Engineer: The target is the DUF222 domain-containing protein from Streptomyces, possibly just one domain of it: MNGRVTHTVMDDELAGLLEDLDGLSWVPGVDLILAGIREAATAATDGRLDTDTTSTLLSAIANPHGPDLTAALAHLAQHLTSTQNRALDQLDPHTAKKVAELGERHAHDTALYAPKDGPNEAAGLIYPST

The starting binder is an antibody Fv: VH: DVQLQESGPSLVKPSQTLSLTCSVTGDAGRMKYLSWIRKFPGNRLEYMGYVLGEGIIIYNPSLKSRISITRDTSKNQYYLDLNSVTTEDTATYYCANFLRGYWGQGTLVTVSA VL: DIVLTQSPATLSVTPGNSVSLSCRASQSVRNLLHWYQQKSHESPRLLIKFASQSMSGIPSRFSGSGSGTDFTLSINSVETEDFGMYFCQQSGGPNFTFGGGTKLEIK

Here is the predicted structure of the unmutated complex.
């Protein structure tokens, strides 16, 4: 284990994002989301993914033809801006409506405009090479 | 290599505003998390607050009415303002990124008449 | 606020012996507990983050354990450069807090 070339450096931009967001790990859910991203990234650098699981993970992140984590996170933001979030109960009705519309717009715009074609095409190229 | 350095006055009179600057070098502007921490006489450490990017600012509730932490992205500098100081604000002040283990050298600020 | 209680306040040890430092939180901070060393006239040095993750360049004789409310920093075979103050810090709530510290001194 030690001394094997199973560890390579995580992308600098990804590592920096995760380290900065670790400061928010006290917020419910954040540390688990970050842990999931770290697990996937380290599985790749440790050689624990193959072409099938890499293709599947790319599609799980960004899938123009079905459910993906991009849409799940956008709908989480919509959920947090909605009346399902009891933290917003004391907002006046006009502000509450505007907040909900912003979250709904984000989820709608993500469904229409998030760029998913790159990961989807890459997943297709990776799958046949196994 | 990333370096953090605090600067500002070492002596401040009661009721005035304590203003400190943290200069960040060596990170190419990528570091977005910065906090201020102070150490009182007697080895007690207090987390004063932090900023993450431009949108998230969290202050220690005990300081919330007196503290401001801001950033100048073009200079890659962070600022601490602590209003209405008293002698109990005498401490060594640090800027830090605890997530990455970076700390400035600290600057002693004495509040006295 | 989450109160961190460190014990003992002072720990006298002969170099070569091993010690354990305790940090107890007033409520669960899960694994969001970090350990620092601070020597005289120096800035704090992060040793362990997230209860058990050693920072790069930290000697292997330092290790952290625990979760929830009960945490331990272990130093195996203490060396003369290890003497100084040790602090725990939690990031389990919006207001981060430090423990009162343990002074490690030569016996």
């Amino acid at each position: 284990m030690n001394g094997r070339v199973t560890h390579t450096v995580m992308d600098d931009e990804l590592a920096g994002l995760l380290e900065d967001l670790d400061g928010l790990s006290w917020v419910p859910g954040v540390d688990l989301i970050l842990a999931g991203i770290r697990e996937a990234a380290t599985a790749a650098t440790d050689g624990r993914l193959d072409t099938d699981t890499t293709s599947t993970l790319l599609s799980a992140i960004a899938n123009p033809h079905g459910p993906d984590l991009t849409a799940a996170l956008a709908h989480l933001a919509q959920h947090l801006t909605s009346t399902q979030n009891r933290a917003l109960d004391q907002l006046d009705p006009h502000t509450a409506k505007k907040v909900a519309e912003l979250g709904e717009r984000h989820a709608h715009d993500t469904a229409l405009y998030a760029p998913k074609d790159g990961p989807n095409e890459a997943a297709g190229l990776i799958y046949p090479s196994t | 290599d990333v370096q953090l350095q605090e600067s500002g006055p070492s002596l401040v009179k009661p009721s005035q505003t304590l203003s400190l600057t943290c200069s960040v070098t060596g990170d190419a502007g990528r570091m977005k998390y910065l906090s201020w921490i102070r150490k009182f006489p007697g080895n007690r450490l207090e987390y004063m607050g932090y900023v993450l990017g431009e949108g998230i600012i969290i202050y220690n509730p005990s300081l919330k009415s007196r503290i401001s932490i801001t950033r100048d992205t073009s200079k890659n500098q962070y600022y601490l303002d602590l209003n209405s100081v008293t002698t109990e604000d005498t401490a060594t002040y640090y800027c830090a990124n605890f997530l990455r283990g970076y700390w400035g050298q600290g600057t002693l600020v004495t509040v006295s008449a | 606020d989450i109160v961190l209680t460190q014990s003992p306040a002072t720990l006298s040890v002969t170099p070569g012996n091993s010690v354990s430092l305790s940090c107890r939180a007033s409520q669960s901070v899960r694994n969001l507990l970090h350990w620092y060393q601070q020597k005289s006239h120096e800035s704090p040095r992060l040793l362990i983050k997230f209860a058990s993750q050693s920072m790069s360049g930290i000697p292997s004789r330092f290790s952290g354990s625990g979760s929830g409310t009960d945490f331990t920093l272990s130093i195996n075979s203490v060396e003369t450069e290890d003497f100084g103050m040790y602090f725990c810090q939690q990031s389990g709530g919006p207001n981060f807090t430090f423990g009162g510290g343990t002074k490690l001194e030569i016996k």

Where does it sit?

Analyst: On a largely helical, acidic stretch of the target that includes Glu19, Asp20, Asp22 and Asp31, with Ser25 and Trp26 in a loop. The heavy chain mainly covers target residues from Gly16 to Leu24, while the light chain reaches Asp22, the loop and Asp31. Numbering is sequential along each chain, and binder residues are marked heavy or light. All structures are computed, and each outcome comes from comparing predicted interfaces, with nothing measured.

Engineer: The starting design is our running best. What comes of heavy Arg30Leu with light Pro94Thr?

Analyst: The pair is inferior by the score, so the start stays. Heavy position 30 only grazes target Asp12, Glu13 and Asp20 with either side chain, and light Thr94 lies against Trp26 as proline does. Heavy Tyr50 gains contact with Leu24, but heavy Leu99 loses Asp20 and Gly23. Removing a positive charge near acids may contribute.

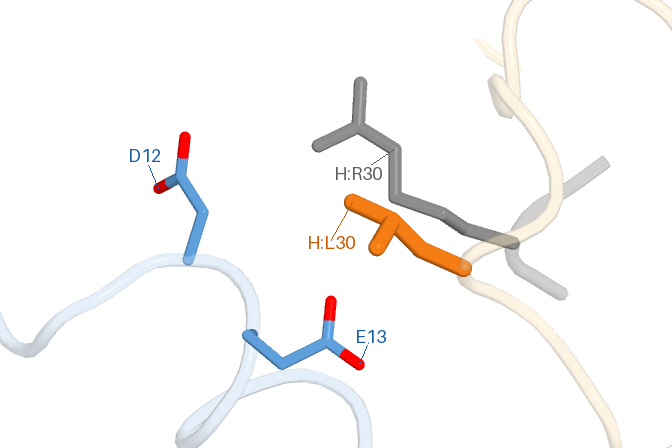
Heavy Arg30Leu near target Asp12 and Glu13, with the old side chain gray, the new one orange and target residues blue. The close-ups each come from a single predicted structure, whose polar contacts are dashed; the text counts only contacts that most of the models share.

Engineer: What about light Ser91Arg?

Analyst: It is strongly disfavored by the calculation and is dropped. The serine in CDR-L3 only brushes target Trp26, and with arginine the binder has no reliable placement. The long, charged side chain may not fit there.

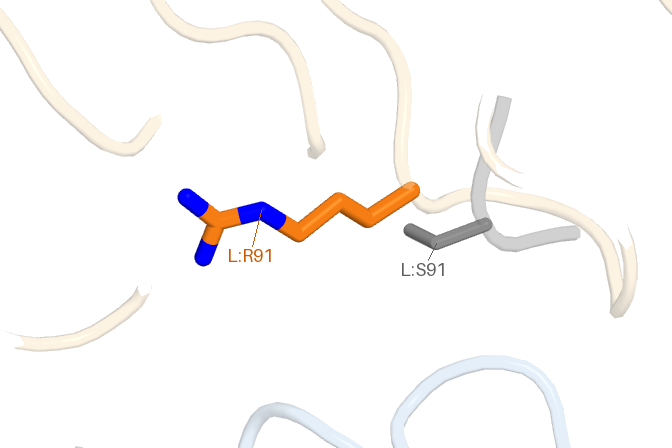
Light Ser91Arg, with no target residue near enough to be drawn.

Engineer: And heavy Tyr33Phe, heavy Leu52Trp and light Phe96Leu together?

Analyst: That design is predicted to bind far worse, and we keep the start. The original residues rest against target Gly23, Asp20 with Leu24, and Trp26, respectively. The variant yields no trustworthy complex, so contacts cannot tell us which mutation is responsible.

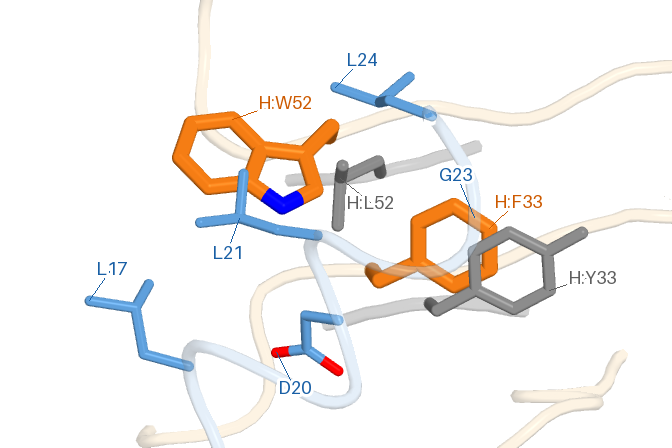
Heavy Leu52Trp and Tyr33Phe with target Leu17, Asp20, Leu21, Gly23 and Leu24.

Engineer: How does heavy Lys32Trp fare?

Analyst: It is computed to be favorable and becomes the running best. The CDR-H1 lysine lies against target Asp20 without forming a salt bridge. Tryptophan keeps that contact and adds a backbone hydrogen bond. Heavy Asn97 now bonds to Asp20 too, and light Leu32 reaches Trp26, although heavy Arg100 loses its salt bridge to Glu19. The broad ring may seat the loops better around Asp20.

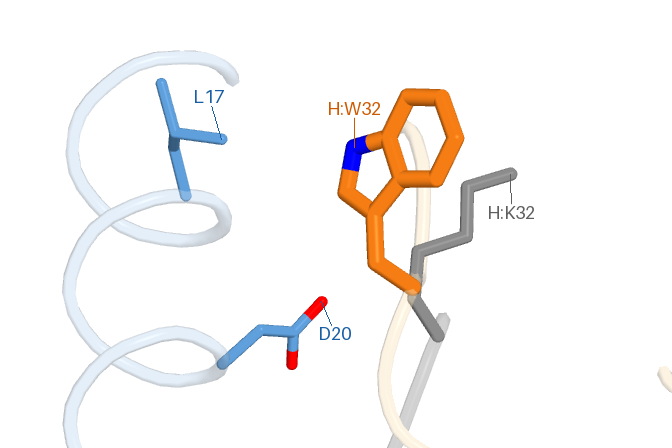
Heavy Lys32Trp beside target Leu17 and Asp20.

Engineer: On that background, what of heavy Leu52Val, light Leu32Val and light Phe50Gly?

Analyst: Together they are expected to reduce affinity and are not kept. Heavy Val52 retains target Leu24 but loses Asp20 and Leu21. Light Val32 lets go of Ser25 and Trp26, and light Gly50 of Asp22, while light Lys49 switches its salt bridge from Glu19 to Asp22. Each side chain shrinks, so lost packing is the likely cost.

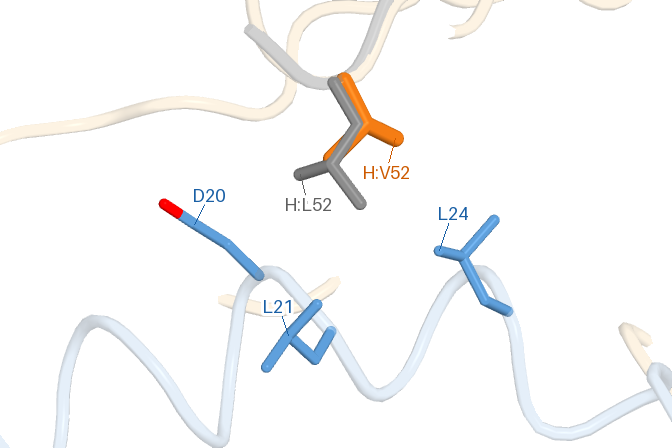
Heavy Leu52Val with target Asp20, Leu21 and Leu24.

Engineer: What does heavy Asn97Tyr do?

Analyst: By the score it is far inferior, and asparagine stays. Its small amide in CDR-H3 hydrogen-bonds to target Asp20, whereas the tyrosine variant cannot be placed with confidence. A bulky ring probably crowds this spot.

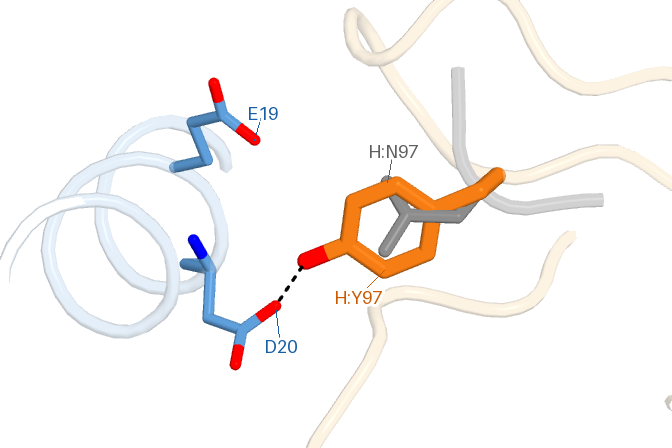
Heavy Asn97Tyr near target Glu19 and Asp20.

Engineer: Suppose we combine heavy Tyr33Arg and Arg100Ser.

Analyst: The calculation heavily disfavors the pair, so it is discarded. Heavy Arg33 forms salt bridges with target Glu19 and Asp20 in place of tyrosine's backbone bond to Asp20. But heavy Ser100 holds nothing steadily, where arginine touches Gly16 and Glu19 and pairs with Asp20. Heavy Trp32 and Asn97 also lose their bonds to Asp20. Relocating the charge apparently cannot replace that network.

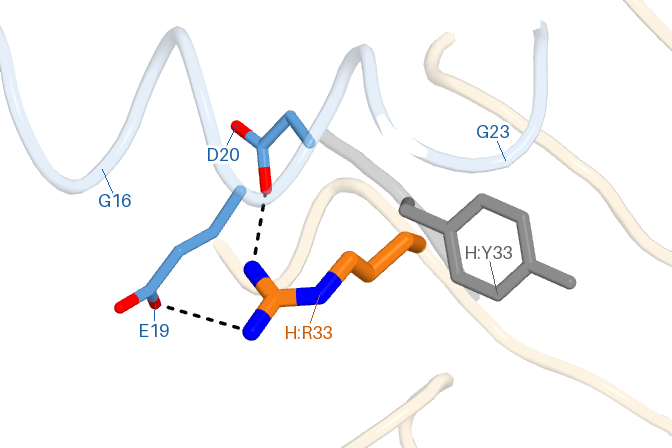
Heavy Tyr33Arg with target Gly16, Glu19, Asp20 and Gly23.

Engineer: What about heavy Tyr33Phe, heavy Gly55Asn and light Leu32His?

Analyst: This combination is predicted to bind better, and all three enter the running best. Light Leu32 simply packs against target Ser25 and Trp26, while histidine hydrogen-bonds to both the backbone and side chain of Ser25. Heavy Phe33 lacks tyrosine's backbone bond to Asp20 but covers Asp20 and Gly23. Heavy position 55 has no stable contact either way. Histidine's polar ring plausibly suits the serine, though its effect is not isolated.

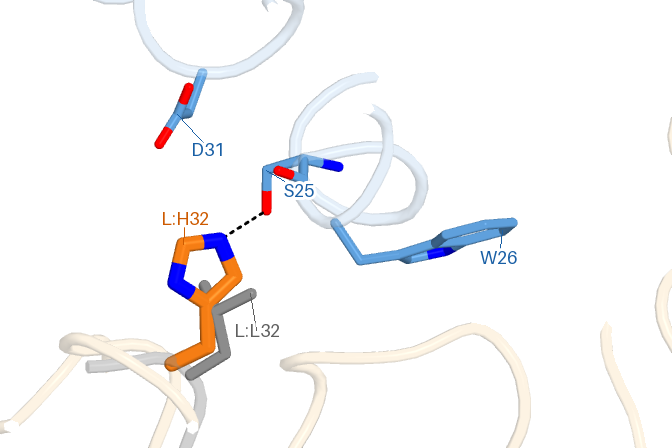
Light Leu32His with target Ser25, Trp26 and Asp31.

Engineer: And heavy Phe98Pro with light Ser91Gln?

Analyst: They are expected to enhance affinity, and both are carried forward. Where serine skims target Trp26, light Gln91 hydrogen-bonds to Ser25 and the Asp22 backbone. Light Phe50 also gains Ser25, though heavy Leu52 and Leu99 shed some packing. Glutamine seems to offer useful reach without arginine's bulk or charge. Neither residue at heavy 98 has a steady target contact, but proline could contribute through loop shape.

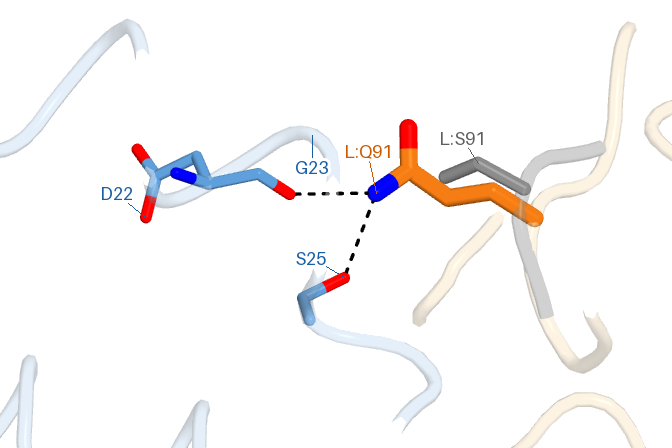
Light Ser91Gln with target Asp22, Gly23 and Ser25.

Engineer: What is the outcome of heavy Tyr50Glu?

Analyst: It is computed to be highly unfavorable, so tyrosine remains. The CDR-H2 tyrosine hydrogen-bonds to target Trp26, while glutamate hardly reaches Gly23, Leu24 or Trp26. Light Gln91 gains a bond to the Gly23 backbone, but that is unlikely to offset losing the ring and its bond while bringing negative charge toward an acidic target.

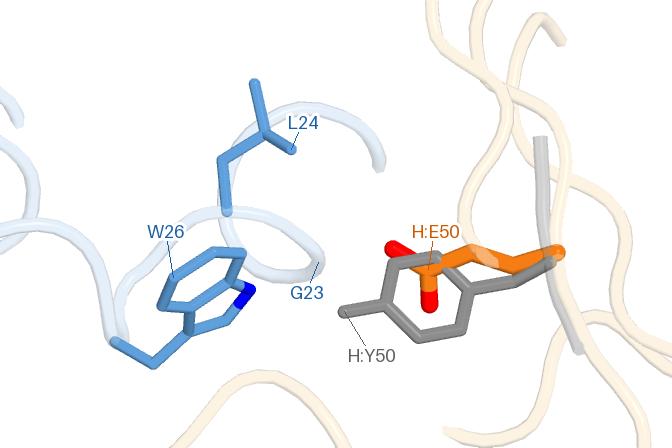
Heavy Tyr50Glu with target Gly23, Leu24 and Trp26.

Engineer: How about light Arg30Asn?

Analyst: The score is essentially unchanged, and the running best keeps arginine. Its CDR-L1 salt bridge to target Asp31 disappears, and asparagine makes no lasting contact. That bridge seems to add little, perhaps because water competes for exposed charges.

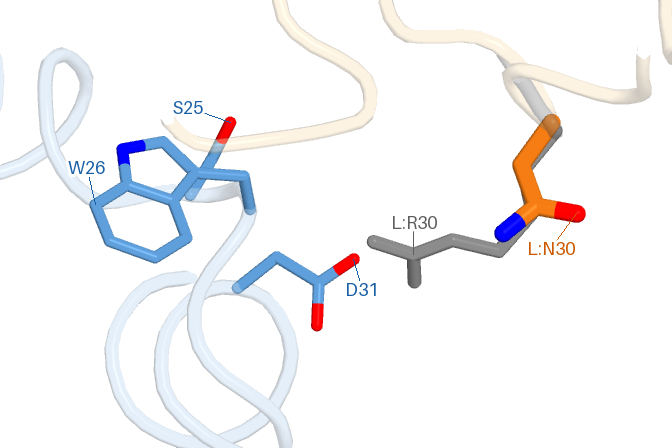
Light Arg30Asn near target Ser25, Trp26 and Asp31.

Engineer: What follows from heavy Phe33Leu, heavy Arg100Lys and light Arg30Tyr?

Analyst: Predicted binding is much worse, and none is kept. Heavy Lys100 preserves the salt bridge to target Asp20 and even bonds to the Gly16 backbone. However, heavy Leu33 keeps only Gly23, losing Asp20, and light Tyr30 loses Asp31. Heavy Trp32 and Leu52 loosen their hold on Asp20, and light His32 loses its bond to the Ser25 backbone. Preserving the charge is evidently not enough in this combination.

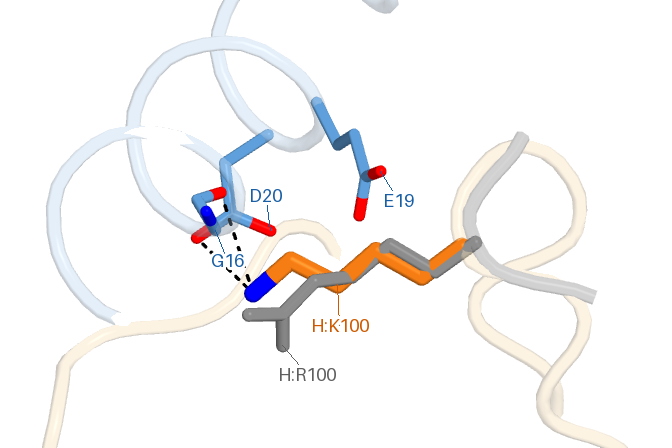
Heavy Arg100Lys with target Gly16, Glu19 and Asp20.

Engineer: And light Gly92Trp with light Pro94Lys?

Analyst: These CDR-L3 mutations are disfavored by the calculation and set aside. Light Trp92, like glycine, only grazes the target loop, and light Lys94 keeps proline's contact with Trp26. Light Lys49 gains a salt bridge to Glu19, but light His32 and Gln91 lose their bonds to the target backbone, and light Phe50 loses Ser25. Replacing glycine and proline may reshape the loop and displace its neighbors.

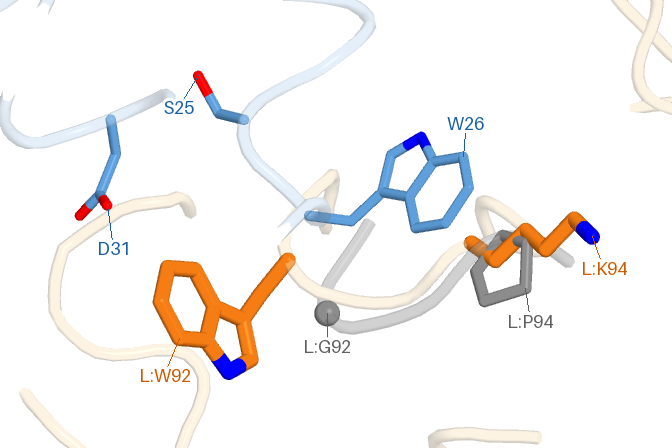
Light Gly92Trp and Pro94Lys with target Ser25, Trp26 and Asp31.

Engineer: What does light Phe96Ile give?

Analyst: A design predicted to bind worse, so phenylalanine stays. Its ring rests against target Trp26, a contact isoleucine fails to hold. Heavy Ile58 loses Trp26 as well, and light Gln91 trades its Ser25 bond for one to the Gly23 backbone. A flat aromatic face appears to suit the tryptophan better than a branched chain.

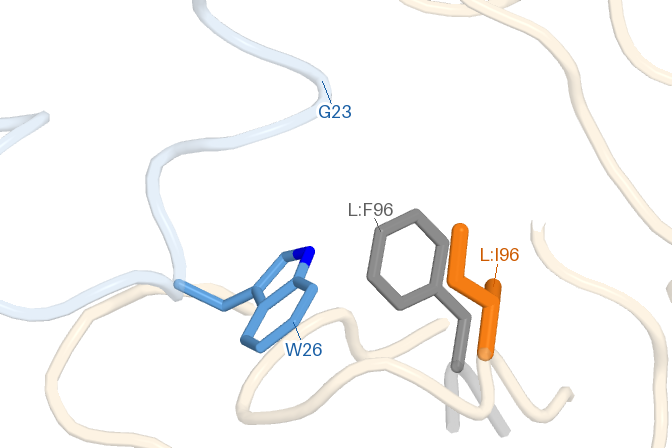
Light Phe96Ile with target Gly23 and Trp26.

Engineer: What about light Arg30Leu, His32Asn and Gln91Val?

Analyst: The set is inferior by the score and is not adopted. Light Leu30 gives up the salt bridge to target Asp31. Light Asn32 and Val91 make only glancing contacts, leaving none of the hydrogen bonds that histidine and glutamine form with Ser25 and Asp22. Since the Asp31 bridge alone seems dispensable, those bonds are the likelier loss.

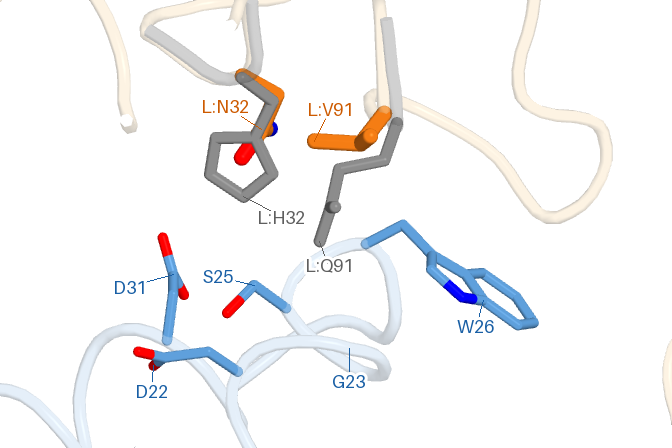
Light His32Asn and Gln91Val with target Asp22, Gly23, Ser25, Trp26 and Asp31.

Engineer: And heavy Met31Arg, Phe33Leu and Arg100Met?

Analyst: They are expected to reduce affinity sharply, leaving the running best as it is. Heavy Arg31 is as marginal to target Asp20 as methionine. Heavy Leu33 again loses Asp20, as does heavy Leu52. Neutral heavy Met100 touches Glu19 but gives up Gly16 and the Asp20 salt bridge. Stripping partners from that aspartate probably explains much of the drop.

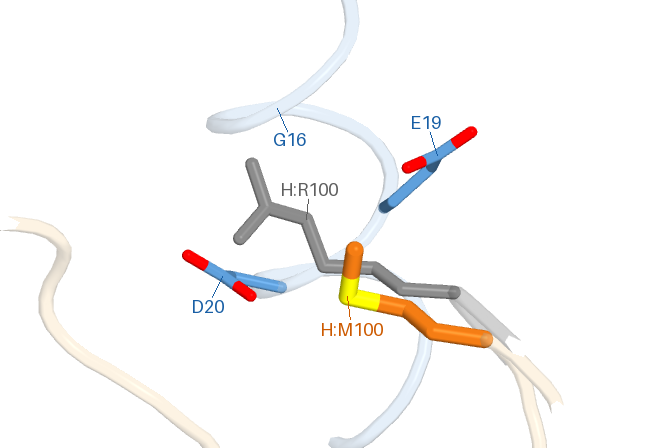
Heavy Arg100Met with target Gly16, Glu19 and Asp20.

Engineer: How does heavy Ile58Val compare?

Analyst: It is computed to be about neutral, and isoleucine is retained. The shorter valine no longer holds target Trp26, which suggests this CDR-H2 contact contributes little.

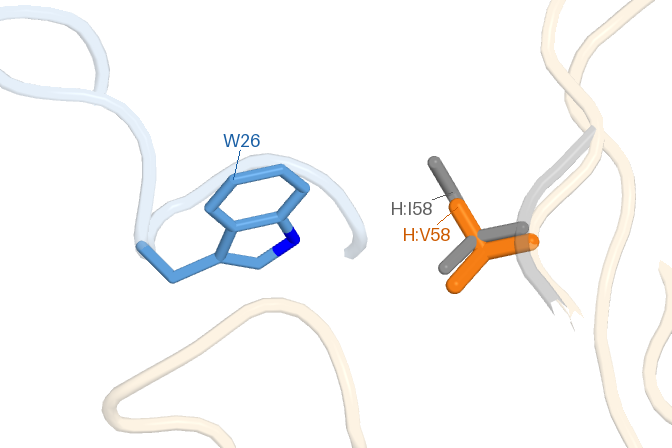
Heavy Ile58Val near target Trp26.

Engineer: Which design is best overall?

Analyst: The one carrying heavy Lys32Trp, Tyr33Phe, Gly55Asn and Phe98Pro, with light Leu32His and Ser91Gln. It is predicted to bind far better than the start, with a confidently modelled interface: VH: DVQLQESGPSLVKPSQTLSLTCSVTGDAGRMWFLSWIRKFPGNRLEYMGYVLGENIIIYNPSLKSRISITRDTSKNQYYLDLNSVTTEDTATYYCANPLRGYWGQGTLVTVSA VL: DIVLTQSPATLSVTPGNSVSLSCRASQSVRNHLHWYQQKSHESPRLLIKFASQSMSGIPSRFSGSGSGTDFTLSINSVETEDFGMYFCQQQGGPNFTFGGGTKLEIK

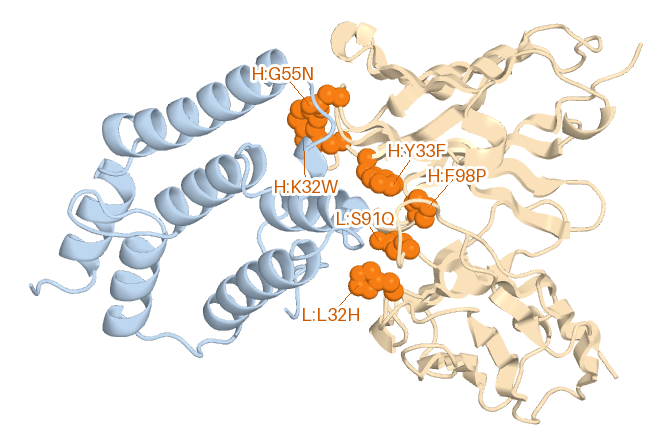
The whole final complex, with the target pale blue, the binder pale orange and side chains that differ from the start as orange spheres.

Engineer: So what does this target want from a binder?

Analyst: The predictions favor surrounding target Asp20 with aromatic rings at heavy 32 and 33, a small amide at heavy 97 and arginine at heavy 100, although positions 33 and 100 only ever change alongside others. For target Trp26, they favor a hydrogen-bonding tyrosine at heavy 50 and phenylalanine at light 96. Target Ser25 and the Asp22 backbone appear to suit polar side chains with enough reach, such as light His32 and Gln91, with heavy Leu52 and light Phe50 supplying packing nearby. Light 30 and heavy 58 each tolerate the smaller residue tried alone.

The predictions argue against tyrosine at heavy 97, arginine at light 91, glutamate at heavy 50, shrinking several packing residues at once, and replacing light Gly92 and Pro94 together. Acidic as this site is, they favor well-placed rings and hydrogen bonds over simply adding positive charge.